# Designing a minibinder for a Streptomyces DNA-binding protein

The target is a DNA-binding protein from Streptomyces, or possibly one domain of it. Its site combines helices and loops from the N-terminal, middle and C-terminal parts of the chain.

Target sequence: MSTPEYERFQAATIRRPDDAPPATPLAWHAERLTEHDNRLANRSLREDFPYEIERGDLGDALAAIALRESMHRMIEAQCGSRIREAMEMGATWYEMAAALDITPDEARTLLREWADGQHRLHRGDVERAADSPLGLTPERHAQVLALTELGDSETVRAAVR

Starting binder, 71 residues: SYQEEFEAAMEAVIRMIANPDMTVDDVEDEVSLENLLFAANYLLNFIELSPKQRMRVEQIKQDLEYRIENQ

In silico complex, binder last:
């Protein structure tokens, strides 16, 4: 895709995770990381390699590190909301733990920390008298935290009442 | 800066959530359609939204996608 925003991202100097703004799609980060990695891999090719290639430099190495960290942060930031969604769809803590390759209690902690953050966002919006506060209301916060009280094999039942 | 443009887009979408009569036409001189779409997607992916807020952001997103396709 060749939009002005895409072209700005492609032209940006990346040295820190935040040099790729949060609105930038994860797929753009992955594409650019691949380009840097390919240039770096070309450093191993012999000097008389028969095709035109770009050999990476320090800038490519630094950008690759920063893009990997940015992608990691983006993926981790979504984890709690995905856990909440799956639990409300009837997943068990055993299934969640397996999907994340962690313990059920570690998965509960991920959900709890995310929920607390969304509640703090909501409280901040209310304090600022925002017209449409975001995040978890106190009532939704309590409902989400109640998911952590389910046993490891229990599912949400009759949640639509 | 790019950060300032994103923040403006976020504020625009948040205003549209709070004000159902506000449309993309009201903000398109301030913020590009693609930045508005990025802000809408950020809200849907990273922020907990009520059912009403989510419905509104999804309507905004569909409008943005239509406008971008028909430029």
């Amino acid at each position: 895709m060749s939009t002005p925003e895409y072209e700005r991202f492609q032209a940006a100097t990346i040295r820190r995770p935040d040099d790729a703004p949060p609105a930038t799609p994860l797929a753009w980060h992955a594409e650019r990381l691949t380009e840097h990695d390919n240039r770096l891999a070309n450093r191993s090719l012999r000097e008389d390699f028969p095709y035109e290639i770009e050999r990476g430099d320090l800038g490519d190495a630094l950008a690759a590190i920063a893009l990997r960290e940015s992608m990691h942060r983006m993926i981790e930031a979504q984890c709690g909301s995905r856990i909440r969604e799956a639990m409300e769809m009837g997943a068990t803590w055993y299934e969640m733990a397996a999907a994340l390759d962690i313990t059920p209690d570690e998965a509960r902690t991920l959900l709890r920390e995310w929920a607390d953050g969304q509640h703090r966002l909501h409280r901040g919006d209310v304090e600022r008298a925002a017209d449409s506060p975001l995040g978890l209301t106190p009532e939704r916060h309590a409902q989400v935290l109640a998911l952590t009280e389910l046993g490891d094999s229990e599912t949400v039942r009759a949640a639509v009442r | 800066s790019y950060q300032e443009e994103f923040e403006a887009a976020m504020e625009a979408v948040i205003r549209m959530i709070a004000n159902p009569d506000m449309t993309v036409d009201d903000v398109e001189d301030e913020v590009s359609l693609e930045n508005l779409l990025f802000a809408a997607n950020y809200l849907l992916n990273f922020i907990e939204l009520s059912p009403k807020q989510r419905m509104r952001v999804e309507q905004i997103k569909q409008d943005l996608e239509y406008r971008i396709e028909n430029q």

All structures and binding outcomes here are computed; none is measured.

Initially, binder Tyr2, Phe6 and Phe38 rest on the target's N-terminal region, Phe46 meets a middle helix, and Ile47 and Glu48 lie against the C-terminal region. Each variant is made from the best design so far and compared with it. Substitutions are always in the binder, and target residues are labelled as such.

## Helices 1 and 3 and the adjoining loop

If the Ile14→Arg variant were built, would it bind better than the starting design?

Prediction: Most likely, yes. On helix 1, arginine keeps isoleucine's packing against target Leu134 and adds a salt bridge to target Asp125. Its long stem and positive tip appear to suit these neighbouring nonpolar and acidic residues. Arg14 is carried forward.

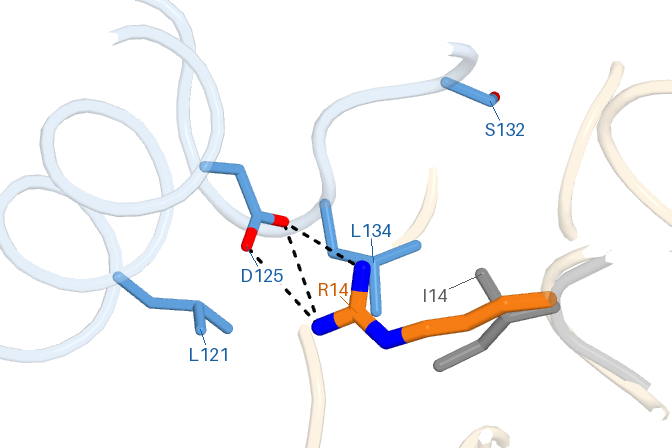
Ile14→Arg, with the old side chain gray, the new one orange, and target Leu121, Asp125, Ser132 and Leu134 blue. In every panel, a dashed line is a polar contact in that particular model; the discussion ignores those that don't recur across predictions.

Would the Phe46→Tyr variant bind less well than the best design so far?

Prediction: No, about as well. On helix 3, tyrosine loses target Met74 but keeps the packing against target Ala77 and Gln78 and the backbone hydrogen bond to target Gln118. The added hydroxyl finds no steady partner. Phe46 stays.

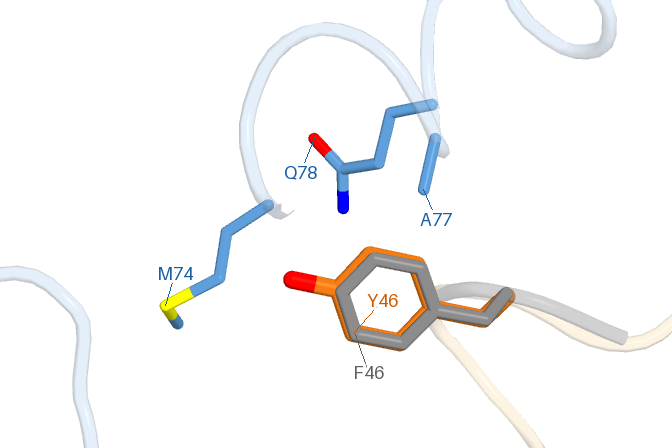
Phe46→Tyr beside target Met74, Ala77 and Gln78.

How does Glu5→Gln affect the favourability of binding?

Prediction: It is essentially unaffected. Neutralising this helix 1 residue removes its salt bridge to target Arg8, and binder Glu34 loses its hydrogen bond to target Thr3. Neither link seems essential. The binder keeps Glu5.

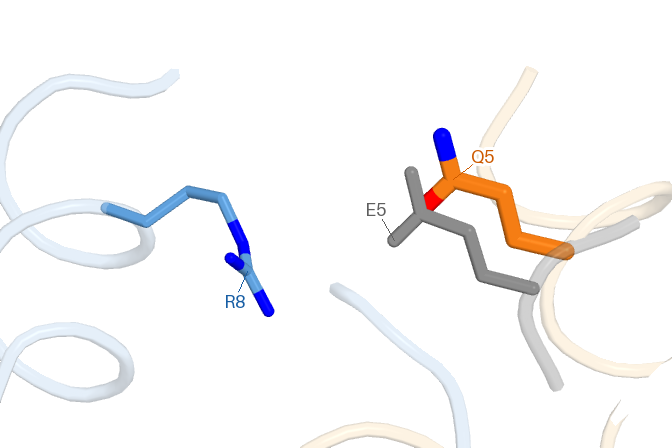
Binder Glu5→Gln beside target Arg8.

Would a variant with Tyr2→Glu, Glu34→Asp and Glu48→Asp beat the best design so far?

Prediction: Probably not; it would fall short. Position 2, on helix 1, loses its hydrogen bond to target Arg8 and its packing against target Arg8 and Pro21. The shorter Asp34, on helix 3, loses the bond to target Thr3, while loop residue Asp48 loses the salt bridge to target Arg84. Removing the tyrosine ring is a plausible cause, but the effects cannot be separated. None is kept.

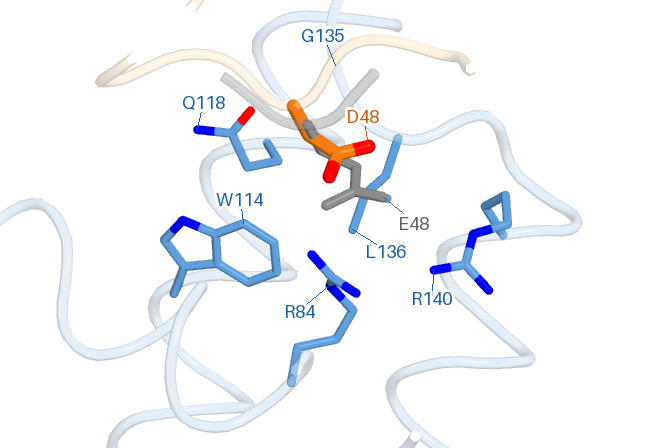
Glu48→Asp among target Arg84, Trp114, Gln118, Gly135 and Leu136.

Would a variant with Tyr2→Glu, Phe6→Leu and Ile47→Ser bind less well than the best design so far?

Prediction: Yes, far less well. Beforehand, Tyr2 lies against target Arg8 and Pro21, its helix 1 neighbour Phe6 against target Pro22 and Ala23, and loop residue Ile47 against target Leu121 and Leu134. The variant cannot be placed reliably on the target, so its contacts are unknown. Shedding nonpolar surface at separate parts of the site may be responsible. All three are discarded.

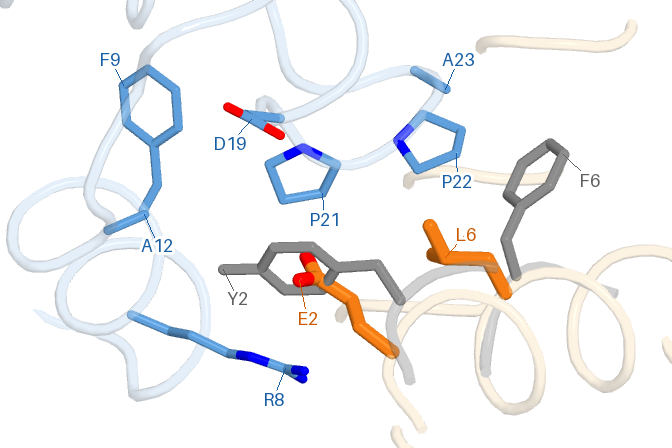
Tyr2→Glu and Phe6→Leu, laid onto the earlier design's pose, near target Arg8, Pro21, Pro22 and Ala23.

What does Phe46→Leu do to the favourability of binding?

Prediction: It stays about level. Leucine still meets target Ala77 and Gln78 and keeps the backbone bond to target Gln118, suggesting that a ring is unnecessary. Contact with target Met74 disappears, as does the bond from binder Glu34 to target Thr3. Phe46 stays.

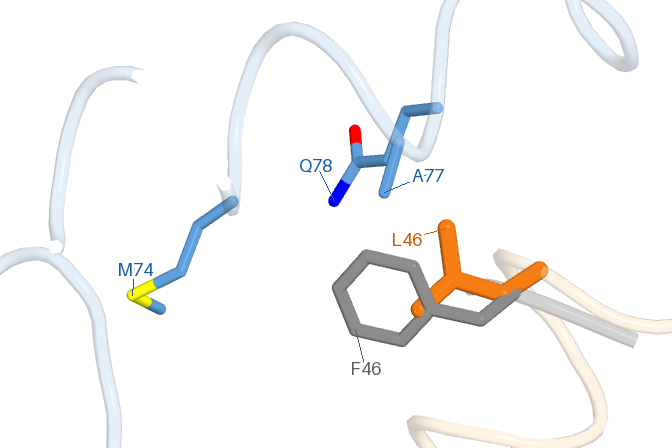
Phe46→Leu beside target Met74, Ala77 and Gln78.

## Helix 1 and the neighbouring helices

If built, would the Arg14→Ala variant outdo the best design so far?

Prediction: Probably not; it would bind more weakly. Both the salt bridge to target Asp125 and the packing against target Leu134 vanish, presumably because alanine is too short to reach. Arg14 stays.

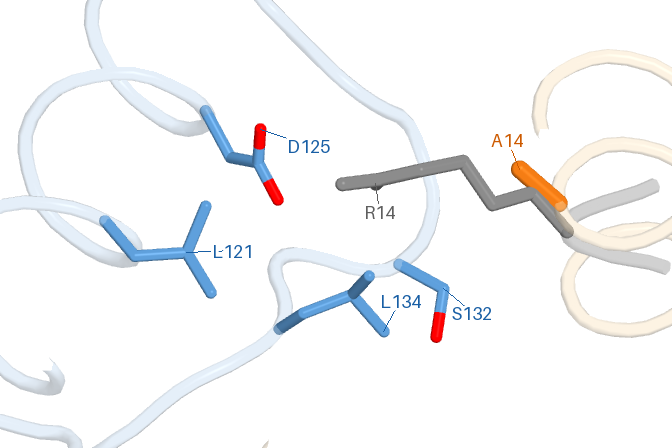
Arg14→Ala near target Asp125 and Leu134.

Would the Asp25→Ser variant bind less well than the best design so far?

Prediction: No, about equally well. Neither side chain makes lasting contact with the target from this helix 2 position. Binder Glu34 again loses its bond to target Thr3 without evident cost. Asp25 stays.

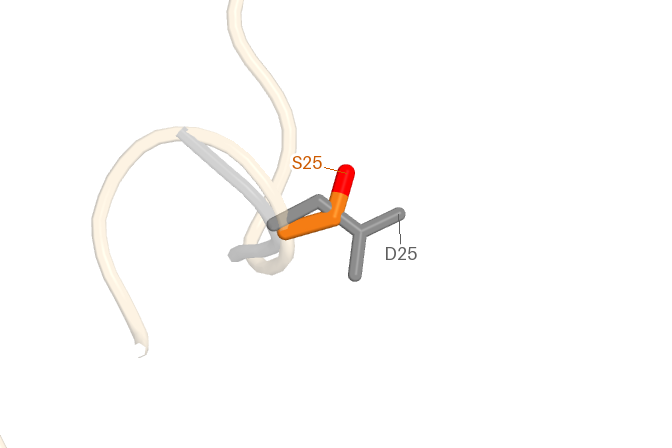
Asp25→Ser, with no target residue close enough to draw.

How does the favourability of binding respond to Arg14→Glu?

Prediction: It goes down. Glutamate still touches target Leu134 but cannot form a salt bridge with the similarly charged target Asp125. Together with isoleucine and alanine, this points to positive charge as arginine's advantage. Arg14 stays.

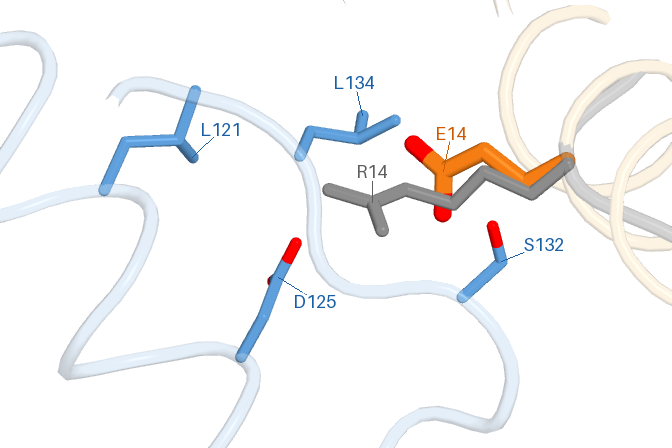
Arg14→Glu near target Asp125 and Leu134.

Would a variant combining Tyr2→Gln, Ile17→His and Leu43→Trp beat the best design so far?

Prediction: Probably not; it would fall far short. Gln2 keeps target Pro21 but loses the bond and packing with target Arg8. On helix 1, Ile17 only grazes target Ser132, whereas histidine hydrogen-bonds to it and packs against target Ser132 and Leu134. On helix 3, Trp43 firms up a faint contact with target Leu134, and binder Asn45 gains a bond to target Gln78. Losing the tyrosine or crowding the target loop might outweigh these gains, but no substitution is isolated. None is kept.

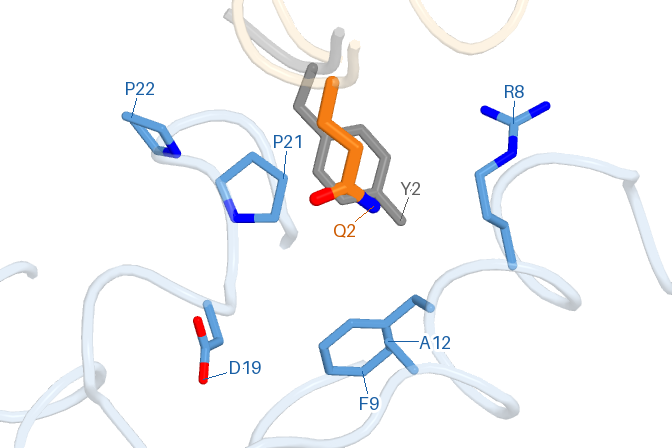
Tyr2→Gln near target Arg8, Ala12, Asp19 and Pro21.

## The end of helix 3 and its loop

Would the Glu48→Ser variant bind less well than the best design so far?

Prediction: No, it would bind better. Serine preserves the packing against target Trp114, Gln118, Gly135 and Leu136, and the backbone hydrogen bonds to target Gln118 and Gly135. The salt bridge to target Arg84 goes, along with binder Glu34's bond to target Thr3. These contacts do not explain the gain; perhaps a small, neutral residue is easier to bury here than an acid. Ser48 is carried forward.

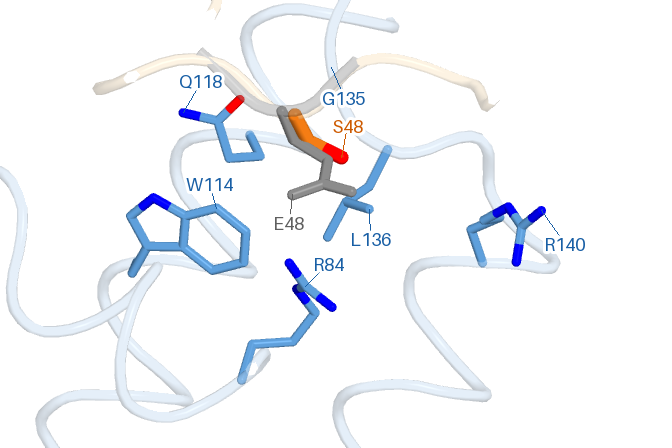
Glu48→Ser among target Arg84, Trp114, Gln118, Gly135 and Leu136.

How does Asn45→Ser affect the favourability of binding?

Prediction: It is about the same. From helix 3, asparagine only brushes target Gln78, Ser81 and Arg82, and serine brushes the first two, so little seems to be at stake. Asn45 stays.

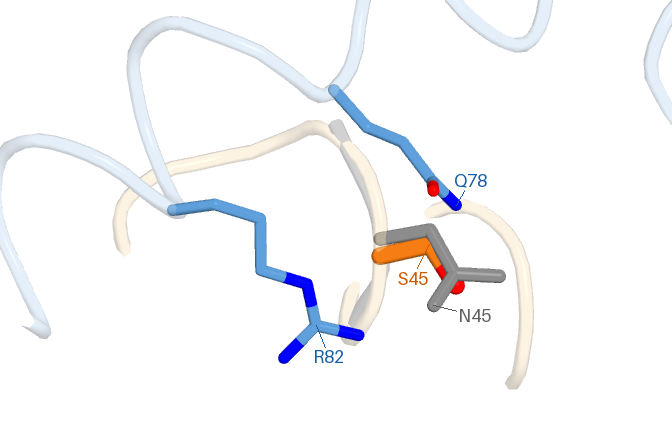
Asn45→Ser near target Gln78 and Arg82.

If the Ile47→Leu variant were built, would it beat the best design so far?

Prediction: Probably not; it would bind far more weakly. Isoleucine spans target Leu121 and Leu134, while leucine reaches only the former. Binder Phe46 also loses its backbone bond to target Gln118. Since the two side chains are isomers, isoleucine's branching near the backbone probably matters for seating this loop. Ile47 stays.

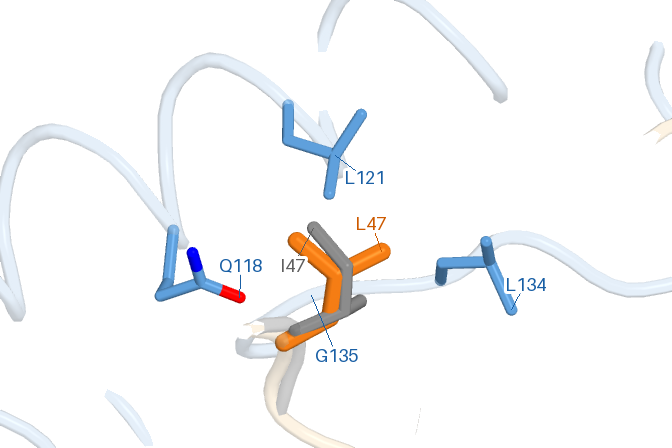
Ile47→Leu among target Gln118, Leu121, Leu134 and Gly135.

## The interface rim and helix 3

Would the Ala18→Tyr variant bind less well than the best design so far?

Prediction: Yes, much less well. Both residues contact target Asp131 from helix 1, but the variant loses the bond between binder Tyr2 and target Arg8. The bulky ring may shift the helix, though the local contacts do not show why the loss is so large. Ala18 stays.

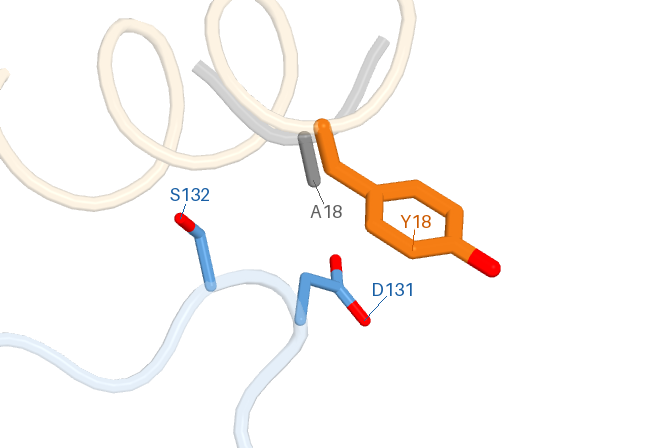
Ala18→Tyr beside target Asp131 and Ser132.

What do Gln3→Asp, Phe46→Trp and Gln71→Met together do to the favourability of binding?

Prediction: It falls. Position 3, on helix 1, skims target Pro22 either way, and terminal position 71 has no steady partner before or after. Trp46 keeps the packing against target Met74, Ala77 and Gln78 but loses the backbone bond to target Gln118. Binder Ser32 also loses its bond to target Glu5. Tryptophan's bulk is a possible cause, though it is not tested alone. None is kept.

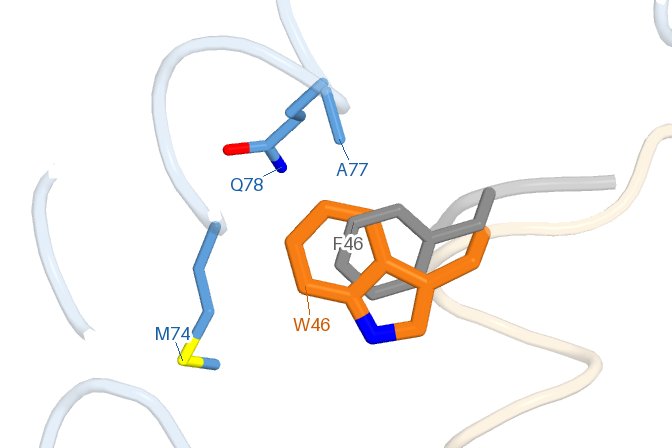
Phe46→Trp beside target Met74, Ala77 and Gln78.

Would the Met22→Leu variant, once built, outperform the best design so far?

Prediction: Probably not; they would be even. Neither nonpolar residue engages the target steadily from this loop, which likely explains the tie. Met22 stays.

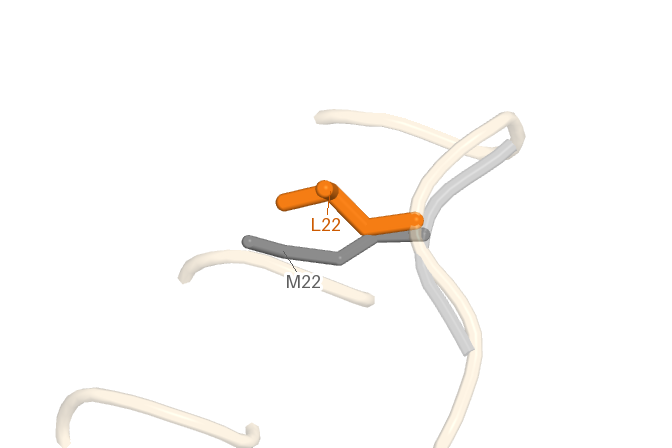
Met22→Leu, with no target residue near enough to draw.

Would a variant with Glu34→Gln, Tyr42→Phe and Phe46→Asn bind less well than the best design so far?

Prediction: No, it would bind better. All three lie on helix 3. Gln34 still rests against target Glu5 but no longer brings a like charge close to it. Phe42 gives up tyrosine's contact with target Ala23, and binder Phe38 loses target Glu5. Asn46 abandons the packing against target Met74, Ala77 and Gln78, and its backbone bonds to target Trp114 instead of target Gln118. Reduced repulsion or the new bond may help, but no single substitution can take the credit. All three are carried forward.

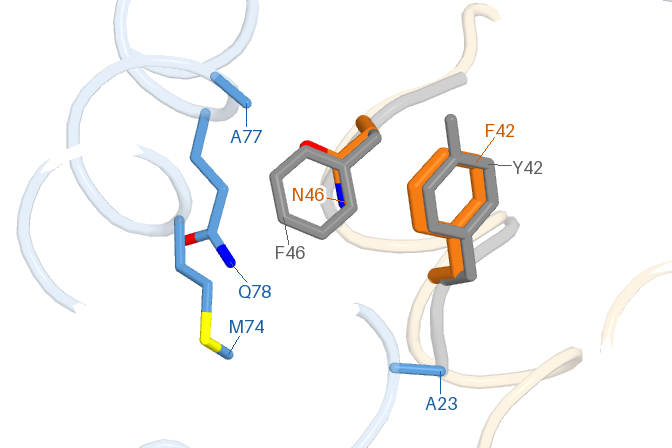
Phe46→Asn and Tyr42→Phe with target Ala23, Met74, Ala77 and Gln78.

How does Gln3→Arg affect the favourability of binding?

Prediction: It is essentially unchanged. Like glutamine, arginine only grazes target Pro22, which offers no charge to pair with. Gln3 stays.

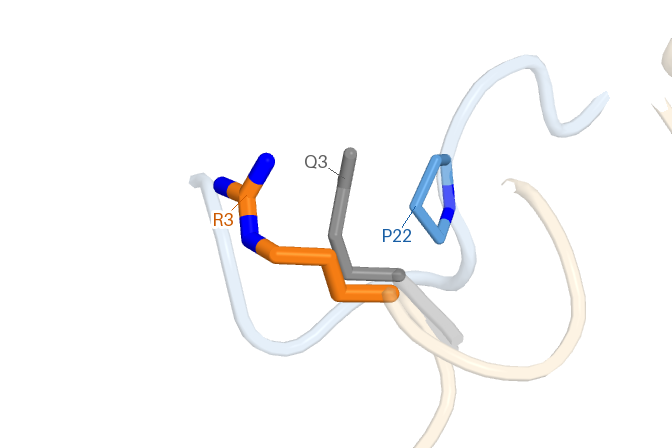
Gln3→Arg beside target Pro22.

## The whole interface

The best design overall carries Ile14→Arg, Glu34→Gln, Tyr42→Phe, Phe46→Asn and Glu48→Ser. It is predicted to bind far better than the start, and its interface is modelled with confidence.

Final sequence: SYQEEFEAAMEAVRRMIANPDMTVDDVEDEVSLQNLLFAANFLLNNISLSPKQRMRVEQIKQDLEYRIENQ

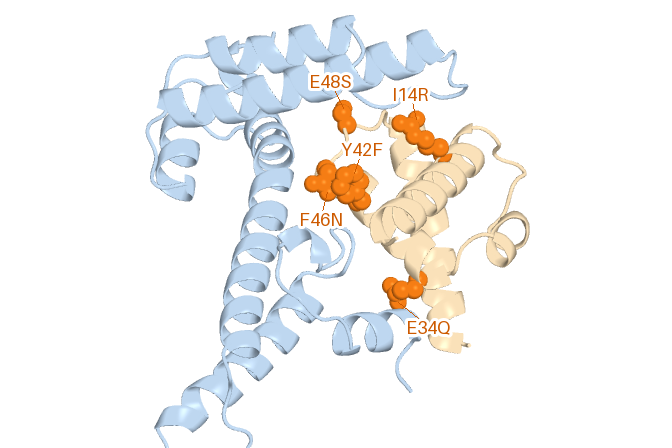
The final complex, with the target pale blue, the binder pale orange, and side chains that differ from the start as orange spheres.

Against the target's C-terminal region, the predictions favour a long, positive Arg14 for target Asp125 and Leu134, and Ile47 spanning target Leu121 and Leu134. They also favour a small, neutral Ser48, whose backbone bonds to target Gln118 and Gly135. Binder Gln53, never varied, adds hydrogen bonds to target Ser132 and Pro133.

Against the N-terminal region, the modelled interface uses aromatic rings: Tyr2 on target Arg8 and Pro21, Phe6 on target Ala23, and Phe38 on target Ala23, Thr24, Pro25 and Trp28. The evidence is less direct here, since Tyr2 and Phe6 change only in combinations and Phe38 never changes. Neutral Gln34 beside target Glu5 is favoured as a set with Phe42 and Asn46, and position 46 also tolerates phenylalanine, tyrosine or leucine.

The predictions argue against alanine or glutamate at 14, leucine at 47 and a bulky tyrosine at 18. More tentatively, they discourage replacing Tyr2 or putting tryptophan at 46.